Target, an X8 domain-containing protein from Artemisia annua (possibly a single domain of it): MIIEQDKRWCVSRSQTPASKLQQVLDNVCARLDCKEILPGGSCYAPNNYINHGSYAIDLDYRVNNVCDASYATITNKDPSFETCVYP

Starting binder, a 122-residue nanobody: QVQLVETGGGLVQAGGSLRLSCAASGNTFRLYTMGWYRQAPGKQRELVAAIMPWGSTYYADSVQGRFTISRDNAKNAVYLQMNSLTPEDTAVYFCNAYRYLSSDDVDGEEYWGQGTQVTVSS

Structure prediction before any mutation:
Amino acid sequence: MIIEQDKRWCVSRSQTPASKLQQVLDNVCARLDCKEILPGGSCYAPNNYINHGSYAIDLDYRVNNVCDASYATITNKDPSFETCVYP
Amino acid sequence: QVQLVETGGGLVQAGGSLRLSCAASGNTFRLYTMGWYRQAPGKQRELVAAIMPWGSTYYADSVQGRFTISRDNAKNAVYLQMNSLTPEDTAVYFCNAYRYLSSDDVDGEEYWGQGTQVTVSS
């Protein structure tokens, strides 16, 4: 039984290089639904590596419980912003 | 700056096929995520299909299995093969391109074509 107030997210570390974020995006979006970071999606803006990469990292965390500490970190602070709701 | 030009629209009977093409200017086409969007009269523009620089694809549920997006980086082109068309596919189809910049927190580039009309008659 999981208490809703204990929800956690996995997001990119601030220093994760763009090349790693590109690899993550390629891998995650080949397997999972990334429509929200495409134009018209609620998480598209801003269209940069850190925003889209963190969303993809969290998507994989939510679906597969994967959070690789070499480029990501677990947080209990909801990273959602504006129209963008992290899964 | 990138310019996108769509071609291949037209009138087709239900059950038929069309292939849309989008030609992009510039030498960095391989870095862009390319997409096809459509807008029918009185409706909001919707994502139809997208293809990432490395080949991953996305399709809207309404077109899954009937439409195929592909790209040719040597020709700076993206395509949408549309099969088993129905009148509900009638819309103006737009090509979109976006890319990231190398700095991971700087907003990237995004471009739209002017659109090509697809009309599917019953």
């Amino acid at each position: 039984m999981i208490i809703e107030q204990d929800k956690r997210w996995c997001v990119s570390r601030s220093q994760t290089p763009a090349s790693k974020l590109q690899q993550v995006l390629d891998n995650v979006c080949a397997r999972l639904d990334c429509k929200e970071i495409l134009p018209g999606g609620s998480c598209y803006a801003p269209n940069n590596y850190i925003n889209h990469g963190s969303y993809a990292i969290d998507l994989d965390y939510r679906v597969n419980n994967v959070c690789d500490a070499s480029y990501a970190t677990i947080t209990n602070k909801d990273p959602s912003f504006e129209t963008c709701v992290y899964p | 700056q990138v310019q996108l030009v769509e071609t291949g629209g037209g009138l087709v009977q239900a059950g038929g096929s069309l292939r849309l093409s989008c030609a992009a200017s510039g030498n960095t086409f391989r870095l862009y995520t390319m997409g096809w969007y459509r807008q029918a009269p009185g409706k909001q523009r919707e994502l139809v299909a997208a293809i990432m620089p490395w080949g991953s694809t996305y399709y809207a549920d309404s077109v899954q299995g009937r439409f195929t997006i592909s790209r040719d980086n040597a020709k700076n082109a993206v395509y949408l093969q549309m099969n088993s068309l129905t009148p509900e596919d009638t819309a103006v189809y737009f090509c979109n391109a976006y890319r990231y910049l190398s700095s991971d927190d700087v907003d990237g580039e995004e471009y739209w074509g002017q659109g090509t009309q697809v009309t599917v008659s019953s």

The site spans a helical stretch of the target around Q22 to A30, a loop carrying L38, P39 and Y44, and the segment from N47 to H52. The nanobody's CDR2 faces the helix, its framework meets L38 and P39, and its CDR3 lies along Y44 to H52. Residues are numbered sequentially along each chain, not by an antibody scheme.

All structures and binding outcomes here are computed, not measured. Each variant makes swaps in the binder and is compared with the reference, the best design so far.

## Variant 1: positions 33 and 58

Would T33→V/Y58→R likely compromise the binder's hold on the target?

Prediction: Yes, severely.

In the reference, T33 in CDR1 grazes target L38, while Y58 in CDR2 rests against target K35 and L38. The variant has no reliable pose. Arginine beside a lysine could be repelled, but the two swaps cannot be judged separately.

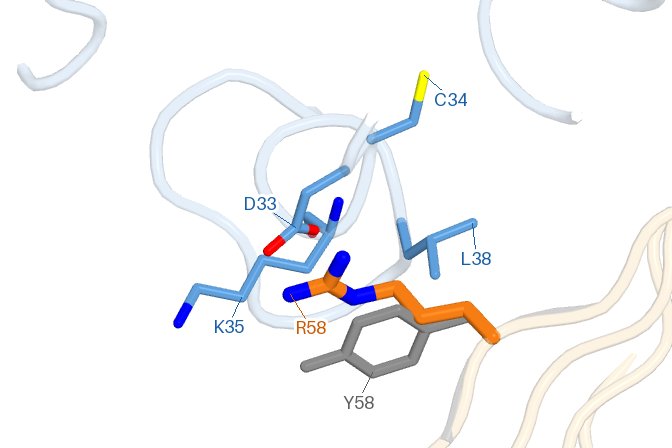
Y58→R near target K35 and L38, with the variant laid onto the reference pose (old side chain gray, new one orange, target blue). Only one of the repeated predictions is pictured each time, with dashes for its possible hydrogen bonds; the discussion ignores those that don't recur across predictions.

## Variant 2: position 100

Does Y100→V compromise binding?

Prediction: Yes, binding is badly compromised.

Y100 in CDR3 nestles among target L25, N47, N48, Y49 and H52, and hydrogen-bonds to H52. With valine, the model finds no convincing placement for the binder. This short, branched side chain probably cannot reach far enough to fill the space.

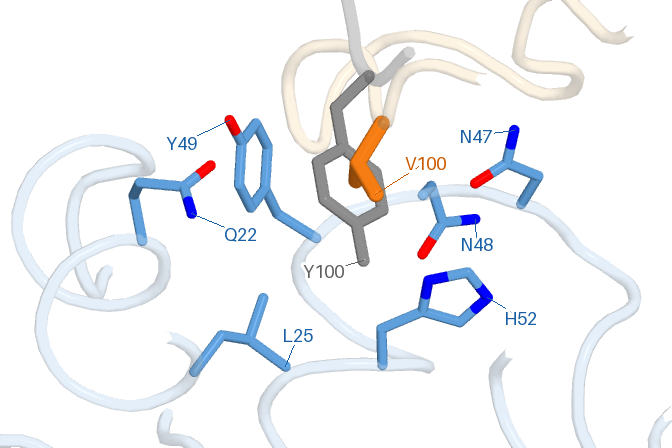
Y100→V among target L25, N47, N48, Y49 and H52.

## Variant 3: position 107

After D107→I, how well does this binder bind?

Prediction: Probably far less well than before.

D107 in CDR3 only brushes target P46, N47 and N48, yet isoleucine leaves the pose uncertain. Such light contacts do not explain the drop. The loop's shape may be sensitive to a bulky hydrophobic residue here.

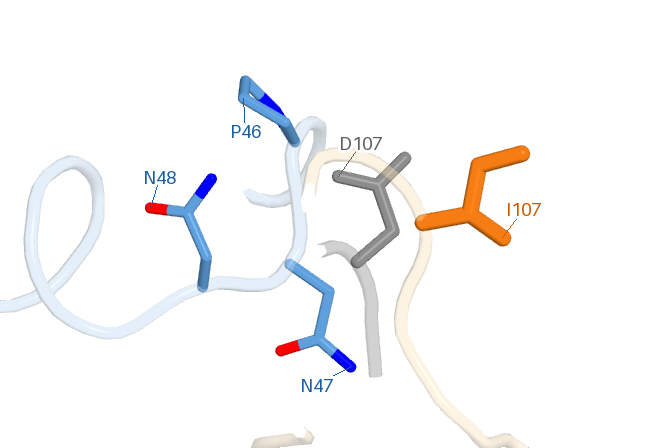
D107→I beside target P46, N47 and N48.

## Variant 4: position 110

Is it true that E110→F would leave binding unaffected?

Prediction: No, binding would drop sharply.

E110 in CDR3 lies against target Y44 and hydrogen-bonds to it. Phenylalanine gives up that bond and touches both P39 and Y44. Further along the loop, binder D104 loses its backbone hydrogen bonds with target Y49 and I50, suggesting that the large ring displaces CDR3.

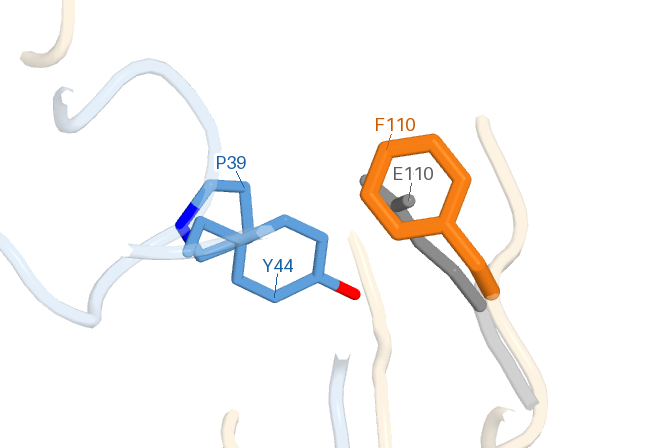
E110→F beside target P39 and Y44.

## Variant 5: positions 56 and 108

What does S56→G/G108→D do to the interaction?

Prediction: It loosens the interaction greatly.

S56 in CDR2 touches target A30, and G108 in CDR3 pairs backbone to backbone with target N47. No dependable pose remains after the swaps. Removing one side chain may cost packing, while adding the other may crowd a close backbone approach.

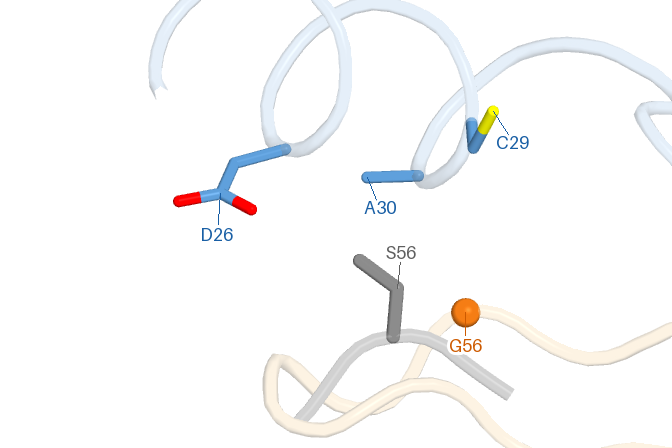
S56→G near target D26, C29 and A30.

## Variant 6: positions 98 and 107

Does Y98→R/D107→G hurt binding?

Prediction: Yes, it hurts a great deal.

Y98 in CDR3 covers target L38, P39 and Y44, while D107 sits at the edge of the interface. The variant cannot be placed with confidence. A positive charge may suit that largely nonpolar patch poorly, and glycine may make the loop floppier.

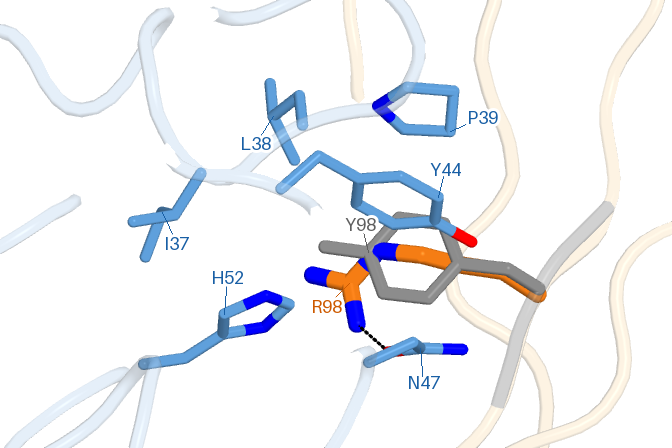
Y98→R facing target L38, P39 and Y44.

## Variant 7: positions 58, 101, 104 and 108

Would Y58→N/L101→K/D104→N/G108→A likely weaken the binder's hold?

Prediction: Yes, and by a wide margin.

These swaps remove the ring against target K35 and L38, put a charge where L101 skims target Y49, and alter two CDR3 residues that bond to the target's backbone: D104 at Y49 and I50, and G108 at N47. No trustworthy pose emerges, so the cause stays unresolved.

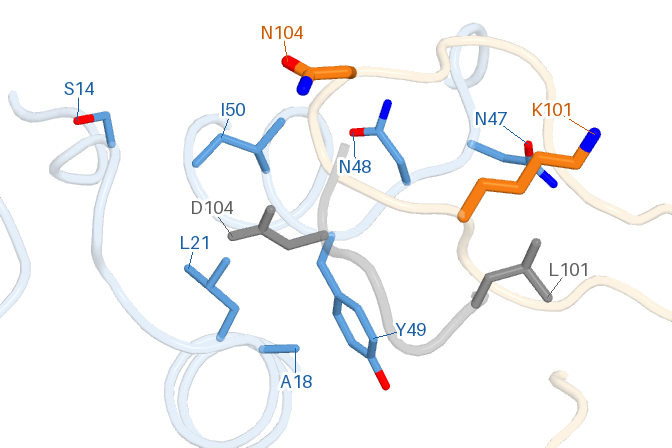
D104→N and L101→K near target N48, Y49 and I50, with the variant laid onto the reference pose.

## Variant 8: position 58

Does Y58→H compromise binding?

Prediction: It doesn't; it strengthens it.

Histidine keeps tyrosine's contacts with target K35 and L38, adds D33 and C34, and hydrogen-bonds to the backbone of C29. Target K35 also gains a contact with binder L47, a hydrogen bond to the Y59 backbone and a salt bridge with D61. The smaller polar ring seems to let this edge settle closer. This variant becomes the reference.

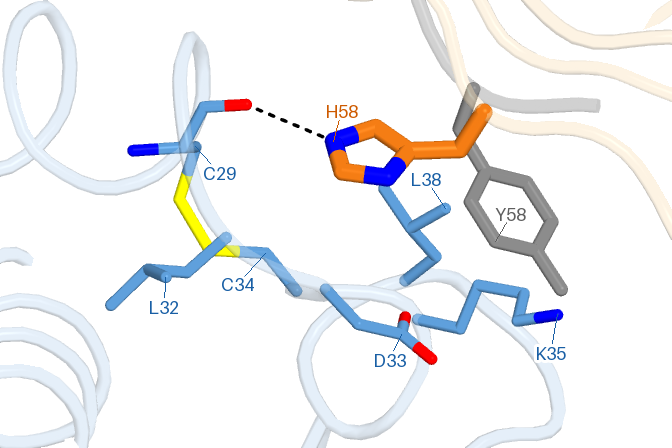
Y58→H among target C29, D33, C34, K35 and L38.

## Variant 9: positions 54 and 56

After W54→L/S56→A, how well does this binder bind?

Prediction: Probably better than before.

In the reference, W54 leans on target L25 and D26, and S56 on A30. Now L54 meets Q22, Q23 and D26, A56 meets D26 and A30, and both hydrogen-bond to D26 through their backbones. Binder M52 and P53 also reach the helix, although H58 loses its bond to target C29.

Trimming these side chains plausibly seats CDR2 more snugly, though neither swap can take the credit alone. Both carry forward into the new reference.

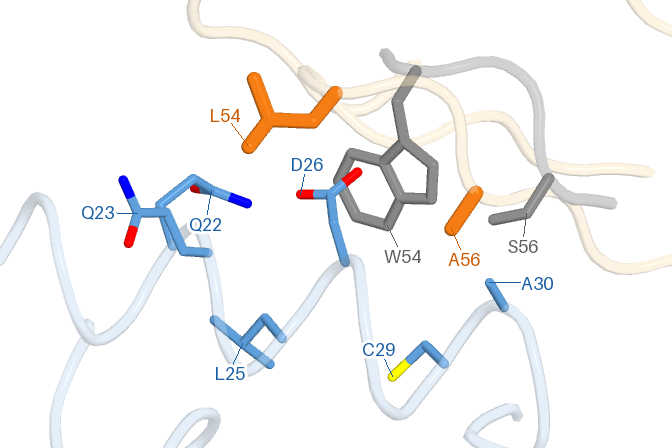
W54→L and S56→A along target Q22, Q23, D26 and A30.

## Variant 10: positions 104 and 108

Is it true that D104→N/G108→N would leave binding unaffected?

Prediction: No, binding would fall steeply.

Position 104 touches target I50 before and after. Position 108, however, loses its backbone hydrogen bonds to target N47 and now hardly reaches it. That makes replacing glycine the likelier cause, although D104→N also removes a charge.

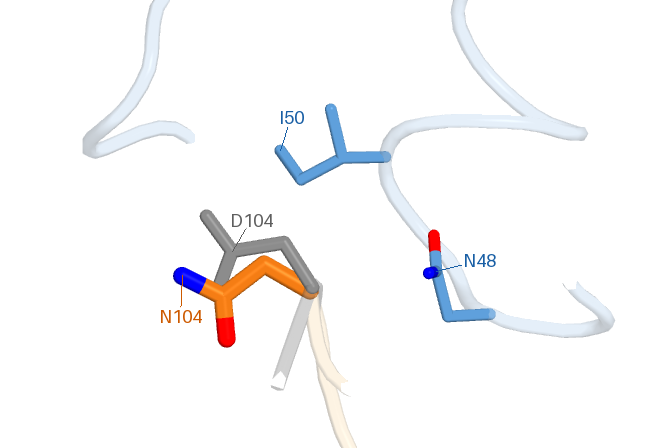
D104→N near target N48 and I50.

## Variant 11: positions 96, 98, 107 and 110

What does N96→I/Y98→N/D107→S/E110→D do to the interaction?

Prediction: It loosens the interaction substantially.

Within CDR3, I96 keeps the contact with target P39, and S107 gains a hydrogen bond to the backbone of target N47. But N98 retains little of tyrosine's packing on L38, P39, Y44 and H52, and D110 no longer bonds to Y44. Two short polar residues probably cover this patch poorly.

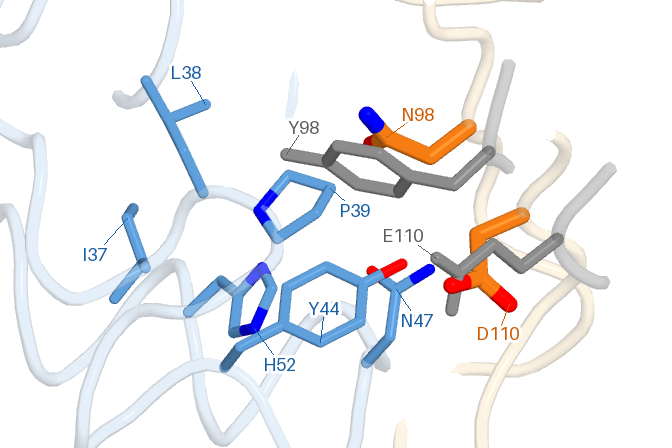
Y98→N and E110→D around target L38, P39 and Y44.

## Variant 12: positions 53 and 108

Does P53→M/G108→Q hurt binding?

Prediction: Yes, it hurts binding.

Methionine in CDR2 touches target Q22, as proline did, but neighboring M52 and L54 lose helix contacts. Q108 rests on target N47 without glycine's backbone bonds. Binder H58 regains its bond to target C29, which apparently does not compensate.

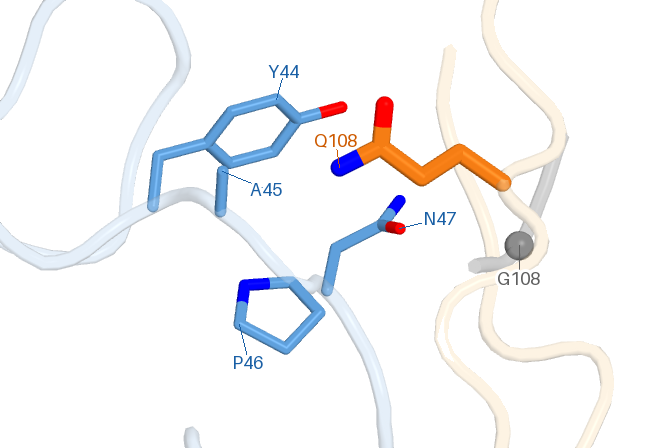
G108→Q near target Y44, P46 and N47.

## Variant 13: positions 98, 100, 101 and 110

Would Y98→V/Y100→L/L101→S/E110→L likely compromise the binder's hold?

Prediction: Unlikely; the hold would probably tighten.

V98 and L110 both sit against target P39 and Y44, replacing a broad ring and a hydrogen-bonding acid with aliphatic packing. L100 keeps tyrosine's contacts with target N47, N48, Y49 and H52, giving up L25 and the bond to H52.

L101 had no lasting contact, whereas S101 pairs with the backbone of target N47 and Y49. Binder S102 and S103 lose their backbone bonds, so CDR3 appears to have shifted its grip. The four swaps may depend on one another, and all enter the reference.

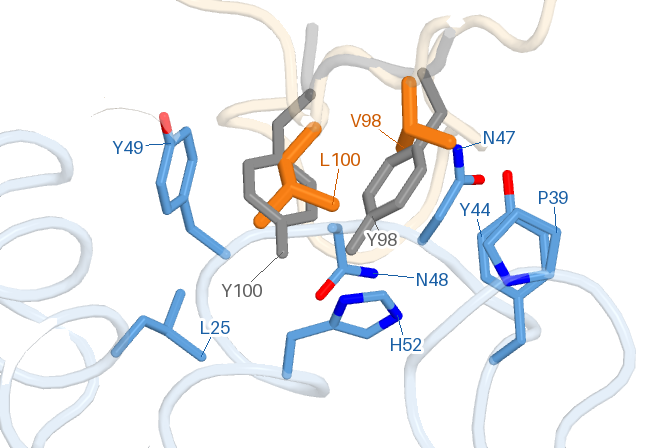
Y100→L and Y98→V near target P39, Y44, N47, Y49 and H52.

## Variant 14: positions 54, 99, 103 and 104

Does L54→V/R99→S/S103→G/D104→E compromise binding?

Prediction: Yes, heavily.

The pose shifts. L54 lay on target Q22, Q23 and D26, but V54 sits further along, at D26, C29 and A30, without the backbone bond. In CDR3, S99 gains a backbone bond to target N47, while positions 103 and 104 remain marginal. Framework Y37 loses both its packing and its hydrogen bond at target P39, which may be especially costly.

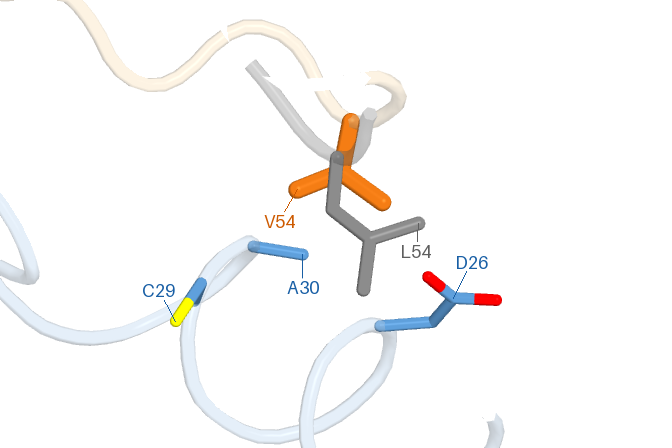
L54→V near target D26, C29 and A30, with the old binder laid onto the new pose.

## Variant 15: positions 56 and 108

After A56→V/G108→A, how well does this binder bind?

Prediction: Probably much less well than before.

A56 fits against target D26, C29 and A30, with a backbone bond to D26. Valine keeps only the A30 contact. A108 loses glycine's bonds to target N47 and makes no stable contact. Both spots seem too tight for the extra carbon atoms.

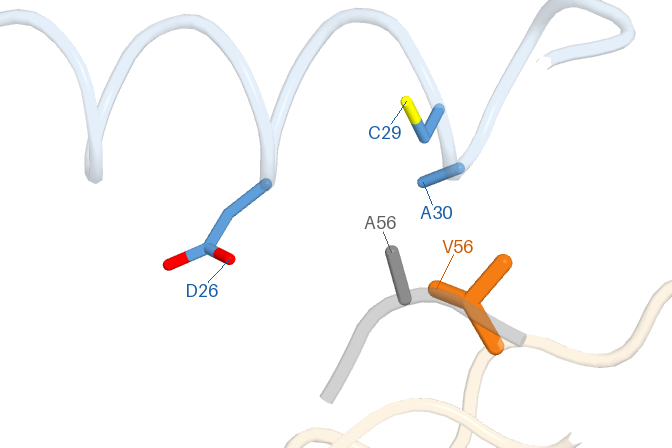
A56→V facing target D26, C29 and A30.

## Variant 16: positions 52, 55, 56 and 103

Is it true that M52→T/G55→L/A56→S/S103→Y would leave binding unaffected?

Prediction: No, binding would drop markedly.

T52 and S56 each hydrogen-bond to target D26, but their predecessors' packing across L25, D26, C29 and A30 is gone. L55 loses glycine's backbone bond to D26, and binder P53 and L54 leave target Q22. Position 103 stays peripheral. The new polar contacts seem a poor exchange for a close-fitting CDR2.

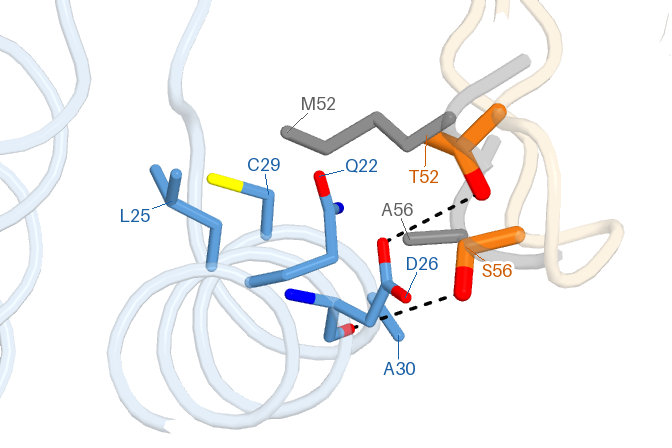
A56→S and M52→T along target L25, D26, C29 and A30.

## The final design

Variant 13 is the best overall, carrying W54→L/S56→A/Y58→H/Y98→V/Y100→L/L101→S/E110→L. It has a confidently modelled interface and is predicted to bind far better than the starting nanobody.

Final sequence: QVQLVETGGGLVQAGGSLRLSCAASGNTFRLYTMGWYRQAPGKQRELVAAIMPLGATHYADSVQGRFTISRDNAKNAVYLQMNSLTPEDTAVYFCNAVRLSSSDDVDGELYWGQGTQVTVSS

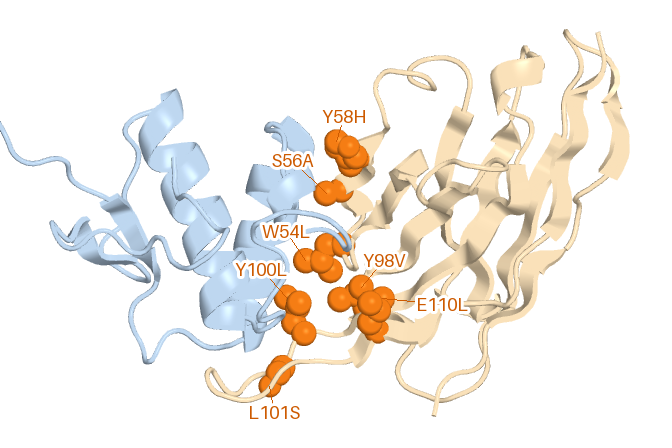
The final complex, with the target pale blue, the binder pale orange and side chains that differ from the start as orange spheres.

## What this target wants

Along the target's Q22 to A30 helix, the predictions favor a close-fitting, mostly nonpolar CDR2: M52, P53, L54, G55 and A56, with the backbone bonding to target D26. Beside target K35 and L38, they favor histidine at 58, the only gain traced to a single swap.

Target L38 and P39 are held by binder Y37, L47 and A50, while aliphatic V98 and L110 cover target P39 and Y44. At target N47 to H52, the predictions favor a side chain with leucine's reach at 100, plus backbone hydrogen bonds from S101 and G108.

They disfavor valine at 100, isoleucine at 107 and phenylalanine at 110, each tested alone. Evidence from combined swaps also argues against polar or charged residues at 98, valine at 56, and any side chain at 108. Overall, the predictions favor side chains that fill the available space while letting both loops reach the target with their backbones.